# A nanobody against a GSKIP domain-containing protein

The target is a GSKIP domain-containing protein from Unionidae: MDDEDNYSLKIEANEIVKEVSYSVNEVKVSEKLPKTKELVYLNICTKENVKLCVELSLQGYRVVSRNYDIIEEKMSESRFFETIYALLDTLSPGYRNTFSEALMMKLQGLQQQRAQKGEEST

The starting nanobody, numbered sequentially along its chain, is: QVQLVESGGGLVQAGGSLRLSCAASGYTFSLAFMGWYRQAPGKERELVAGIILPFGSLYYADSVKGRFTISRDNAKNTVYLQMNSLKPEDTAVYYCAAVEKSDFDKAYWGQGTQVTVSS

Computed backbone of the complex, before any changes:
């Protein structure tokens, strides 16, 4: 709906990397696993130091291994999550709180919008 | 790009109620937050209430807890602020604000709606 072309999961994955970076130790798109318009993989290290490889497909998000860049056959029956937030909220106990804390710090900063910088202006 | 339009402000007697609406348009699924700030003349802007959109978590300033209720209609990309038991000190311009998920430094602001509470 947002574009005449179909959604590209490559683009969505890049946006997800930015969106969750506030609340994980590491997140990036896998360069070793398939990367297509309909299938992308994310490597995530949670604040708990748990490594995850997450499949992003038209079915949603699922964990495919607890290692970077690996698909473990035994994980093929793991549940799909509708959003990366739901997945991380389930698997990373600190995720929701760290996201919310970083956001609240910004929101409180917006209360001080007066010209607080003393830089020269003409 | 996201655009925010507030409505519902006006003049009301102390003790009365108003409901503010903020409709978001554009690329709205990119948002991490929608909520309300207010600013009275000569004062700093104050965060009043809001929703952390990925989780639905609610925020209220202490000065409005128990009197104001925030809610949203996801189908309309609209956030509502129900303001009850209004006091003269609630008089301000109320601004809808939103913040991007991918960059918390990227904020959007509405034009503001005046709320005036008379004694």
């Amino acid at each position: 709906m947002d574009d005449e072309d179909n959604y590209s999961l490559k683009i969505e994955a890049n946006e997800i990397v930015k969106e969750v970076s506030y609340s994980v130790n590491e997140v990036k798109v896998s360069e070793k696993l398939p990367k297509t318009k309909e299938l992308v993989y994310l490597n995530i290290c949670t604040k708990e130091n748990v490594k995850l490889c997450v499949e992003l497909s038209l079915q949603g998000y699922r964990v495919v291994s607890r290692n970077y860049d690996i698909i473990e056959e035994k994980m093929s029956e793991s549940r799909f999550f509708e959003t990366i937030y739901a997945l991380l909220d389930t698997l990373s106990p600190g995720y929701r709180n760290t996201f919310s804390e970083a956001l609240m710090m910004k929101l409180q900063g917006l209360q001080q919008q007066r010209a607080q910088k003393g830089e020269e202006s003409t | 790009q996201v655009q925010l339009v507030e409505s519902g402000g006006g003049l009301v007697q102390a003790g009365g109620s108003l409901r503010l609406s903020c409709a978001a348009s554009g690329y709205t699924f990119s948002l991490a937050f929608m909520g309300w700030y207010r600013q009275a003349p000569g004062k700093e802007r104050e965060l009043v209430a809001g929703i952390i959109l990925p989780f639905g978590s609610l925020y209220y300033a202490d000065s409005v807890k128990g009197r104001f209720t925030i809610s949203r209609d996801n189908a309309k990309n609209t956030v509502y602020l129900q303001m009850n038991s209004l006091k003269p000190e609630d008089t301000a311009v109320y601004y809808c604000a939103a913040v991007e998920k991918s960059d918390f430094d990227k904020a959007y602001w509405g034009q503001g709606t005046q709320v005036t509470v008379s004694s």

All structures and binding outcomes described here come from computational prediction, not from measurement.

## CDR2 and the neighboring loops

The first step is Y27H/F55T. The binder's Tyr27, in CDR1, has no steady target contact, while Phe55, in CDR2, rests against target Tyr95, Arg96 and Phe99. The pair is predicted to weaken binding greatly, and the starting design remains the parent. No reliable pose emerges. Losing the ring at 55 is the likelier cause, although neither mutation is isolated.

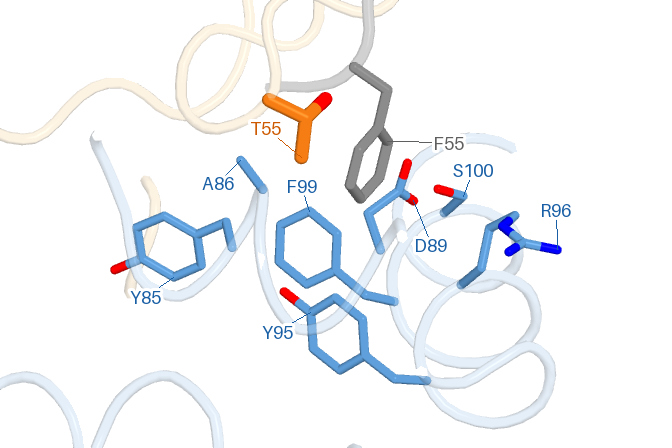
F55T near target Tyr95, Arg96 and Phe99, with the old side chain gray, the new one orange and target residues blue. These views use one predicted model apiece and draw its polar contacts as dashes; the discussion ignores those that don't recur across predictions.

I52E/P54I changes CDR2, where Ile52 touches target Phe99, Ser100 and Leu103, and Pro54 touches Tyr85 and Phe99. Relative to the parent, this variant is predicted to bind better, and it becomes the new parent. Glu52 keeps Phe99 and Leu103, and Ile54 keeps both aromatic partners. Binder Phe55 also reaches target Asp89. Replacing the rigid proline may let the loop settle, but the credit cannot be divided.

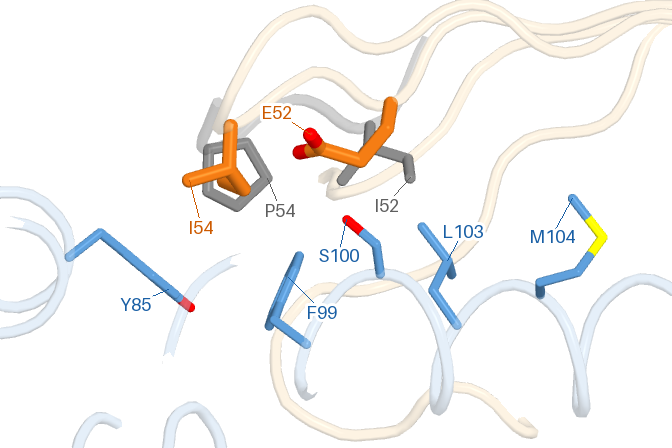
I52E/P54I beside target Tyr85, Phe99, Ser100 and Leu103.

Y59F/F104M alters Tyr59, which touches target Met104, and the CDR3 residue Phe104, which lies among target Tyr22, Phe99, Ala102, Leu103 and Lys106 and hydrogen-bonds to Tyr22 through its backbone. Predicted affinity stays about the same, and the parent is kept. Only the Ala102 contact disappears, suggesting that the hydroxyl at 59 is dispensable and that a flexible hydrophobic chain can serve at 104.

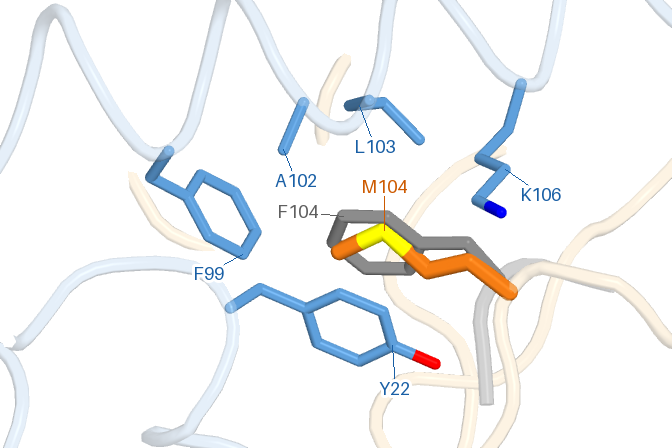
F104M among target Tyr22, Phe99, Ala102, Leu103 and Lys106.

I54F/F104R replaces the same phenylalanine along with Ile54, the partner of target Tyr85 and Phe99. The mutations weaken modelled binding sharply and are dropped. The complex has no dependable pose. A ring may crowd position 54, or arginine may be ill suited to a largely hydrophobic site beside target Lys106.

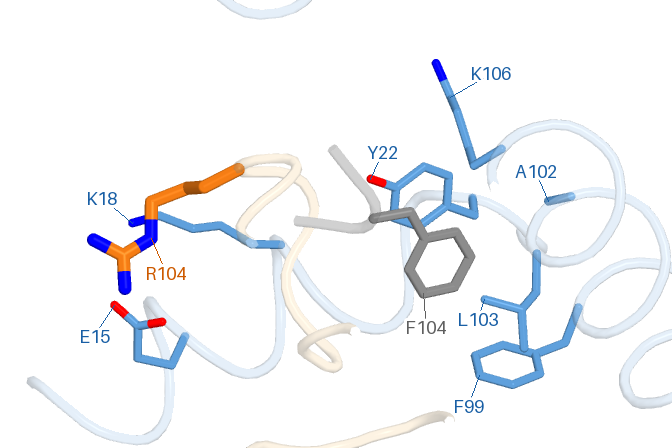
F104R, laid onto the parent's pose, near target Tyr22, Phe99, Leu103 and Lys106.

## CDR1 at the target's leucines

F33K changes a CDR1 ring that sits on target Leu103 and Leu107. Relative to the parent, the variant is expected to bind far worse, and it is discarded. It finds no convincing pose, probably because burying a charge against two leucines is costly.

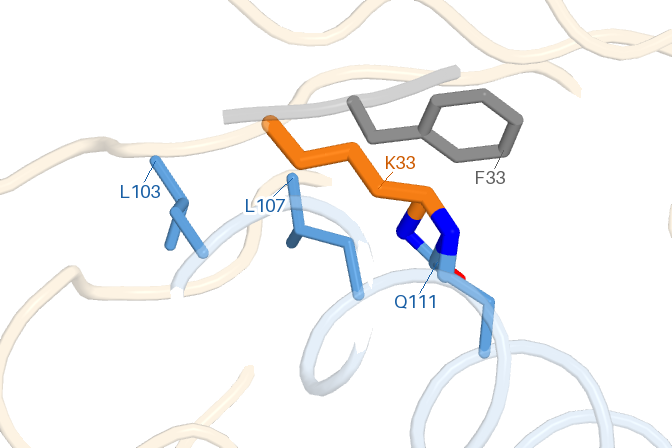
F33K beside target Leu103, Leu107 and Gln111.

F33L puts an aliphatic side chain against the same two leucines. It lowers predicted affinity, so Phe33 stays. Leu33 touches both, but the framework contacts rearrange: binder Tyr37 and Arg45 lose their contacts with target Leu110, and Leu47 no longer packs against Gln111. The larger ring may help seat the framework along the helix.

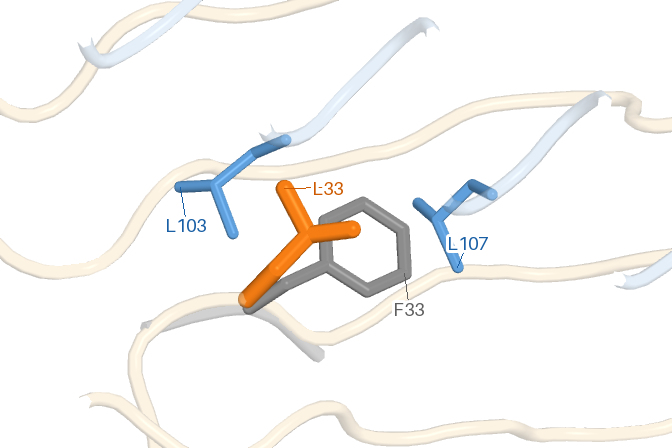
F33L against target Leu103 and Leu107.

## CDR3 and its surroundings

S102I enlarges a CDR3 residue that touches target Lys18. The mutation is predicted to weaken binding and is not kept. Ile102 adds contacts with target Glu15 and Glu19, yet binder Phe104 loses its hydrogen bond to Tyr22, and Asp105 its salt bridge with Lys106. A bulky nonpolar group on this charged surface seems to displace the loop.

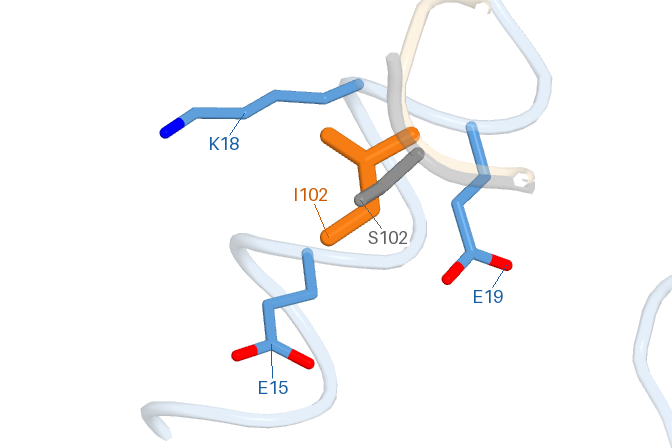
S102I facing target Glu15, Lys18 and Glu19.

V99L/K101G alters Val99, which grazes target Leu103, Leu107 and Leu110, and Lys101, which lies against target Glu19. Modelled binding is far worse than the parent's, and the parent stands. Leu99 meets target Lys106, Gly101 has no steady contact, and the same hydrogen bond and salt bridge vanish. Added bulk, added flexibility or the loss of a positive charge near Glu19 could each be responsible.

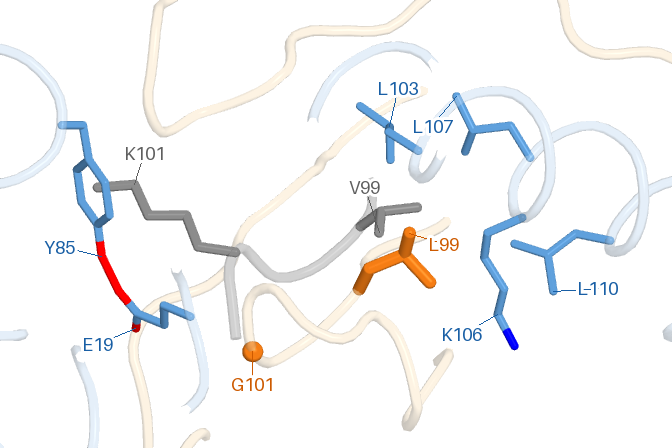
V99L/K101G near target Glu19, Leu103, Lys106 and Leu107.

F104Y adds a hydroxyl to the ring lodged between target Tyr22 and the helix bearing Phe99 and Lys106. Computed affinity is essentially unchanged, and phenylalanine is retained. Tyr104 loses Phe99 but keeps the other contacts, including the backbone hydrogen bond. The hydroxyl appears tolerated without adding anything.

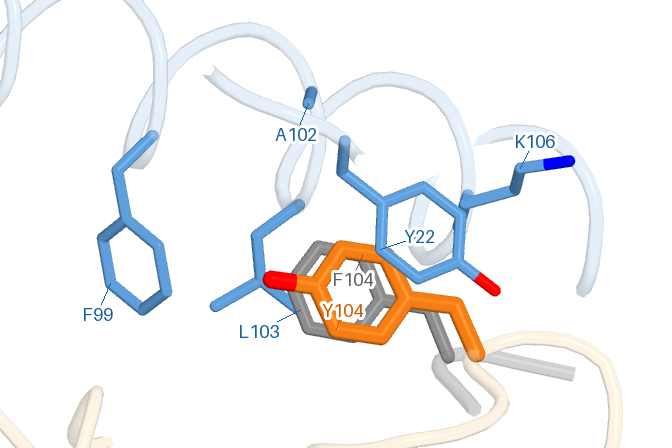
F104Y among target Tyr22, Phe99, Ala102, Leu103 and Lys106.

D103T replaces a binder aspartate that only brushes target Tyr22. It weakens predicted binding and is set aside. Thr103 now makes a backbone hydrogen bond to Tyr22, while Phe104 loses its own. The exchange suggests that position 103 matters through the shape of the loop.

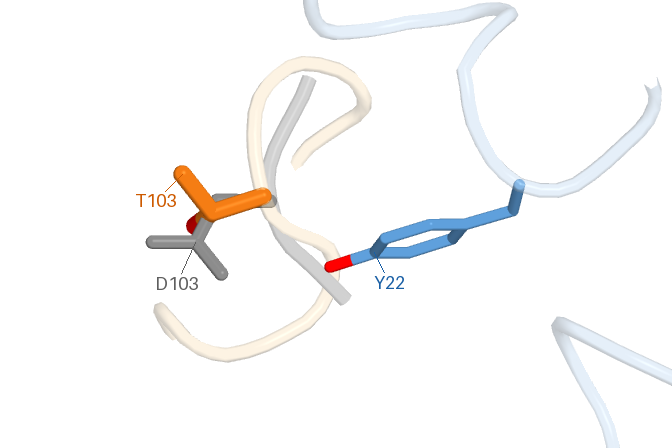
D103T beside target Tyr22.

F33L/D103S changes that aspartate together with the ring on target Leu103 and Leu107. Relative to the parent, the variant is predicted to bind far worse, and neither mutation is kept. Leu33 additionally reaches target Met104, and Ser103 has no steady contact. Binder Phe104 loses Phe99, and its backbone bond moves from Tyr22 to Lys106. Since F33L alone costs less, serine probably adds to the damage.

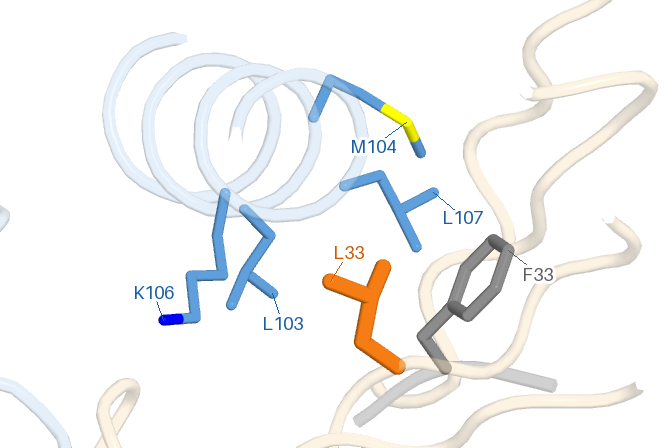
F33L near target Leu103, Met104, Lys106 and Leu107.

A32I/S102R enlarges Ala32, which in CDR1 skims target Phe99 and Leu103, and Ser102, the neighbor of Lys18. Expected affinity falls, leaving the parent in place. Ile32 meets target Leu103, and Arg102 reaches Glu15 and Glu19, but binder Phe104 loses Phe99 and its bond to Tyr22. Even a complementary charge at 102 may be too large, though Ile32 could share the blame.

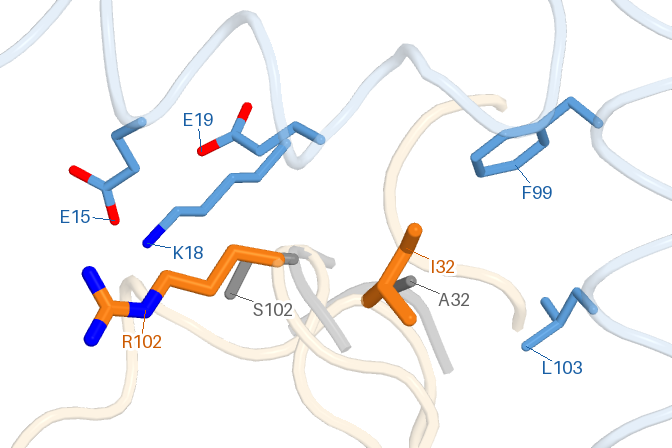
A32I/S102R near target Glu15, Glu19, Phe99 and Leu103.

S102T/F104W alters the serine at target Lys18 and the ring beside target Tyr22. The pair strengthens predicted binding and is carried forward. Thr102 touches Lys18 and Glu19, and Trp104 keeps all the phenylalanine's contacts, although binder Phe33 loses Leu103. The indole may fill the site better, and threonine may add contact while staying small and polar. Their contributions are not separated.

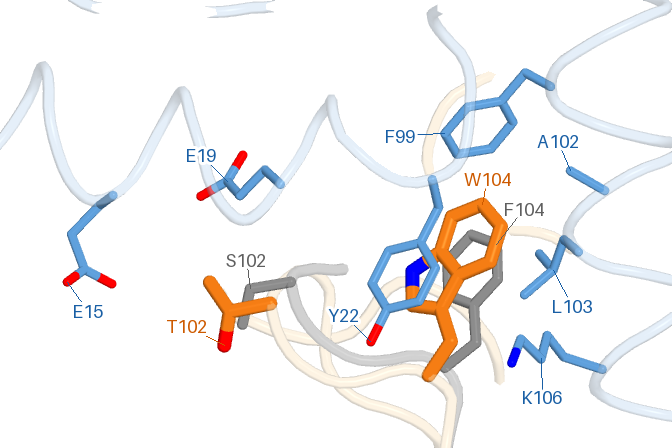
S102T/F104W near target Glu19, Tyr22, Phe99 and Lys106.

D103N removes the charge from the residue grazing target Tyr22. This variant is predicted to bind better than the parent and replaces it. Asn103 still makes only marginal contact, while binder Asp105 gains a backbone hydrogen bond to target Gln113. Unlike threonine or serine, asparagine keeps aspartate's shape, which may preserve the turn. The local contacts do not explain the gain.

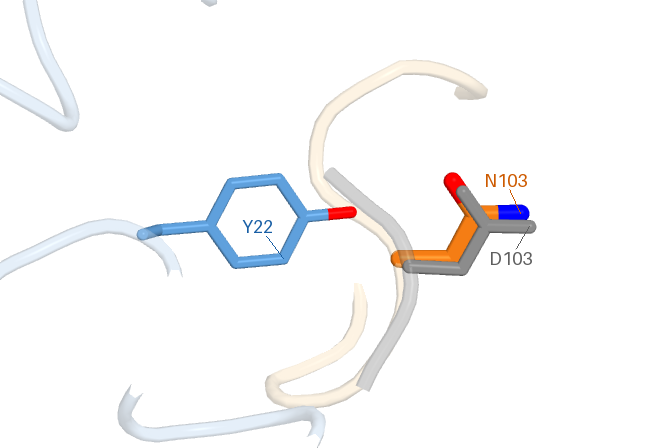
D103N beside target Tyr22.

## The aromatic patch around target Phe99

I54L moves the branch point of the side chain lying on target Tyr85 and Phe99. It lowers modelled affinity greatly, so Ile54 stays. Leu54 retains both partners, but binder Phe55 loses Tyr85, Tyr37 loses Leu110, and Leu47 loses Met104. The fit at 54 apparently affects how the whole nanobody sits.

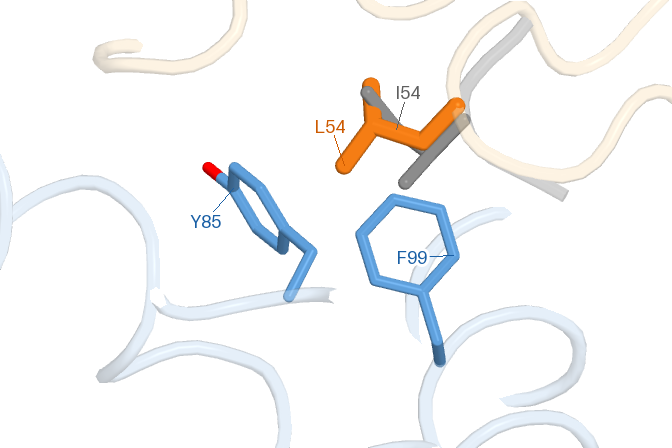
I54L against target Tyr85 and Phe99.

E52I/W104F restores two starting residues in place of Glu52, on target Phe99 and Leu103, and Trp104, beside Tyr22. The reversions are predicted to weaken binding greatly and are not adopted. The pose shifts: Ile52 trades Phe99 for Ser100, and Phe104 loses Tyr22 altogether. At least one of the replaced residues seems important in this background.

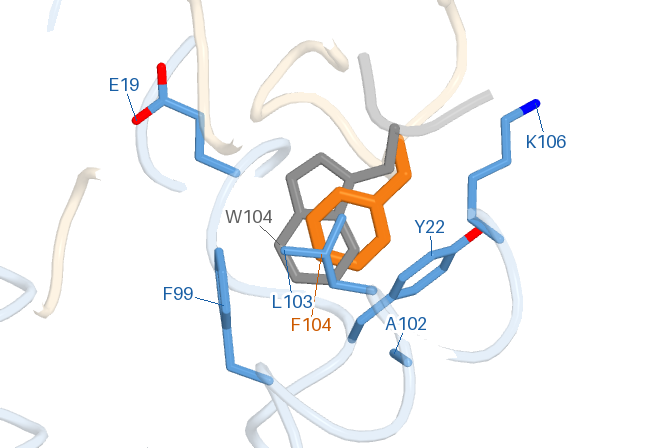
W104F near target Tyr22, Phe99, Leu103 and Lys106.

## The complete interface

The best design carries I52E/P54I/S102T/D103N/F104W. It is predicted to bind far better than the starting nanobody, with a confidently modelled interface.

Its sequence is: QVQLVESGGGLVQAGGSLRLSCAASGYTFSLAFMGWYRQAPGKERELVAGIELIFGSLYYADSVKGRFTISRDNAKNTVYLQMNSLKPEDTAVYYCAAVEKTNWDKAYWGQGTQVTVSS

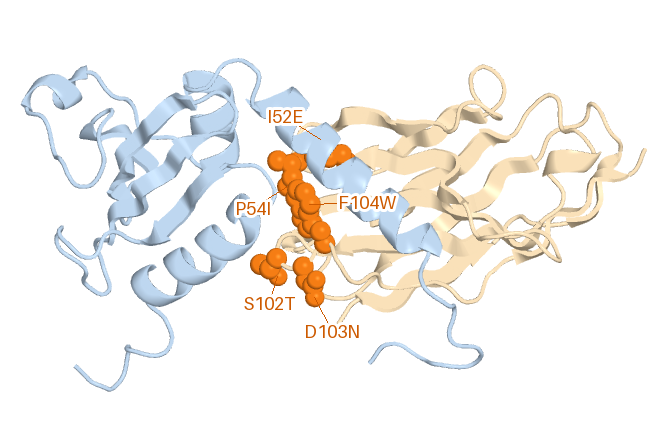
The final complex, with the target pale blue, the binder pale orange and the mutated side chains as orange spheres.

The predictions favor hydrophobic coverage of the target helix running from Phe99 to Leu110. On the binder, this means phenylalanine at 33 against Leu107, and Ile54 and Phe55 against Tyr85 and Phe99, with Glu52 alongside. Position 104 suits a large hydrophobic side chain, with tryptophan in the best design. Framework residues Tyr37, Arg45 and Leu47 add hydrogen bonds along the target's Leu107 to Gln113 stretch.

In CDR3, the predictions favor a small polar residue at 102, asparagine at 103, and keeping Lys101 near target Glu19 and Asp105 paired with target Lys106. They disfavor lysine or leucine at 33, leucine at 54 and bulk at 102. Extra contacts are no guarantee of improvement: every posed variant that loses the backbone hydrogen bond from binder position 104 to target Tyr22 is predicted to bind worse.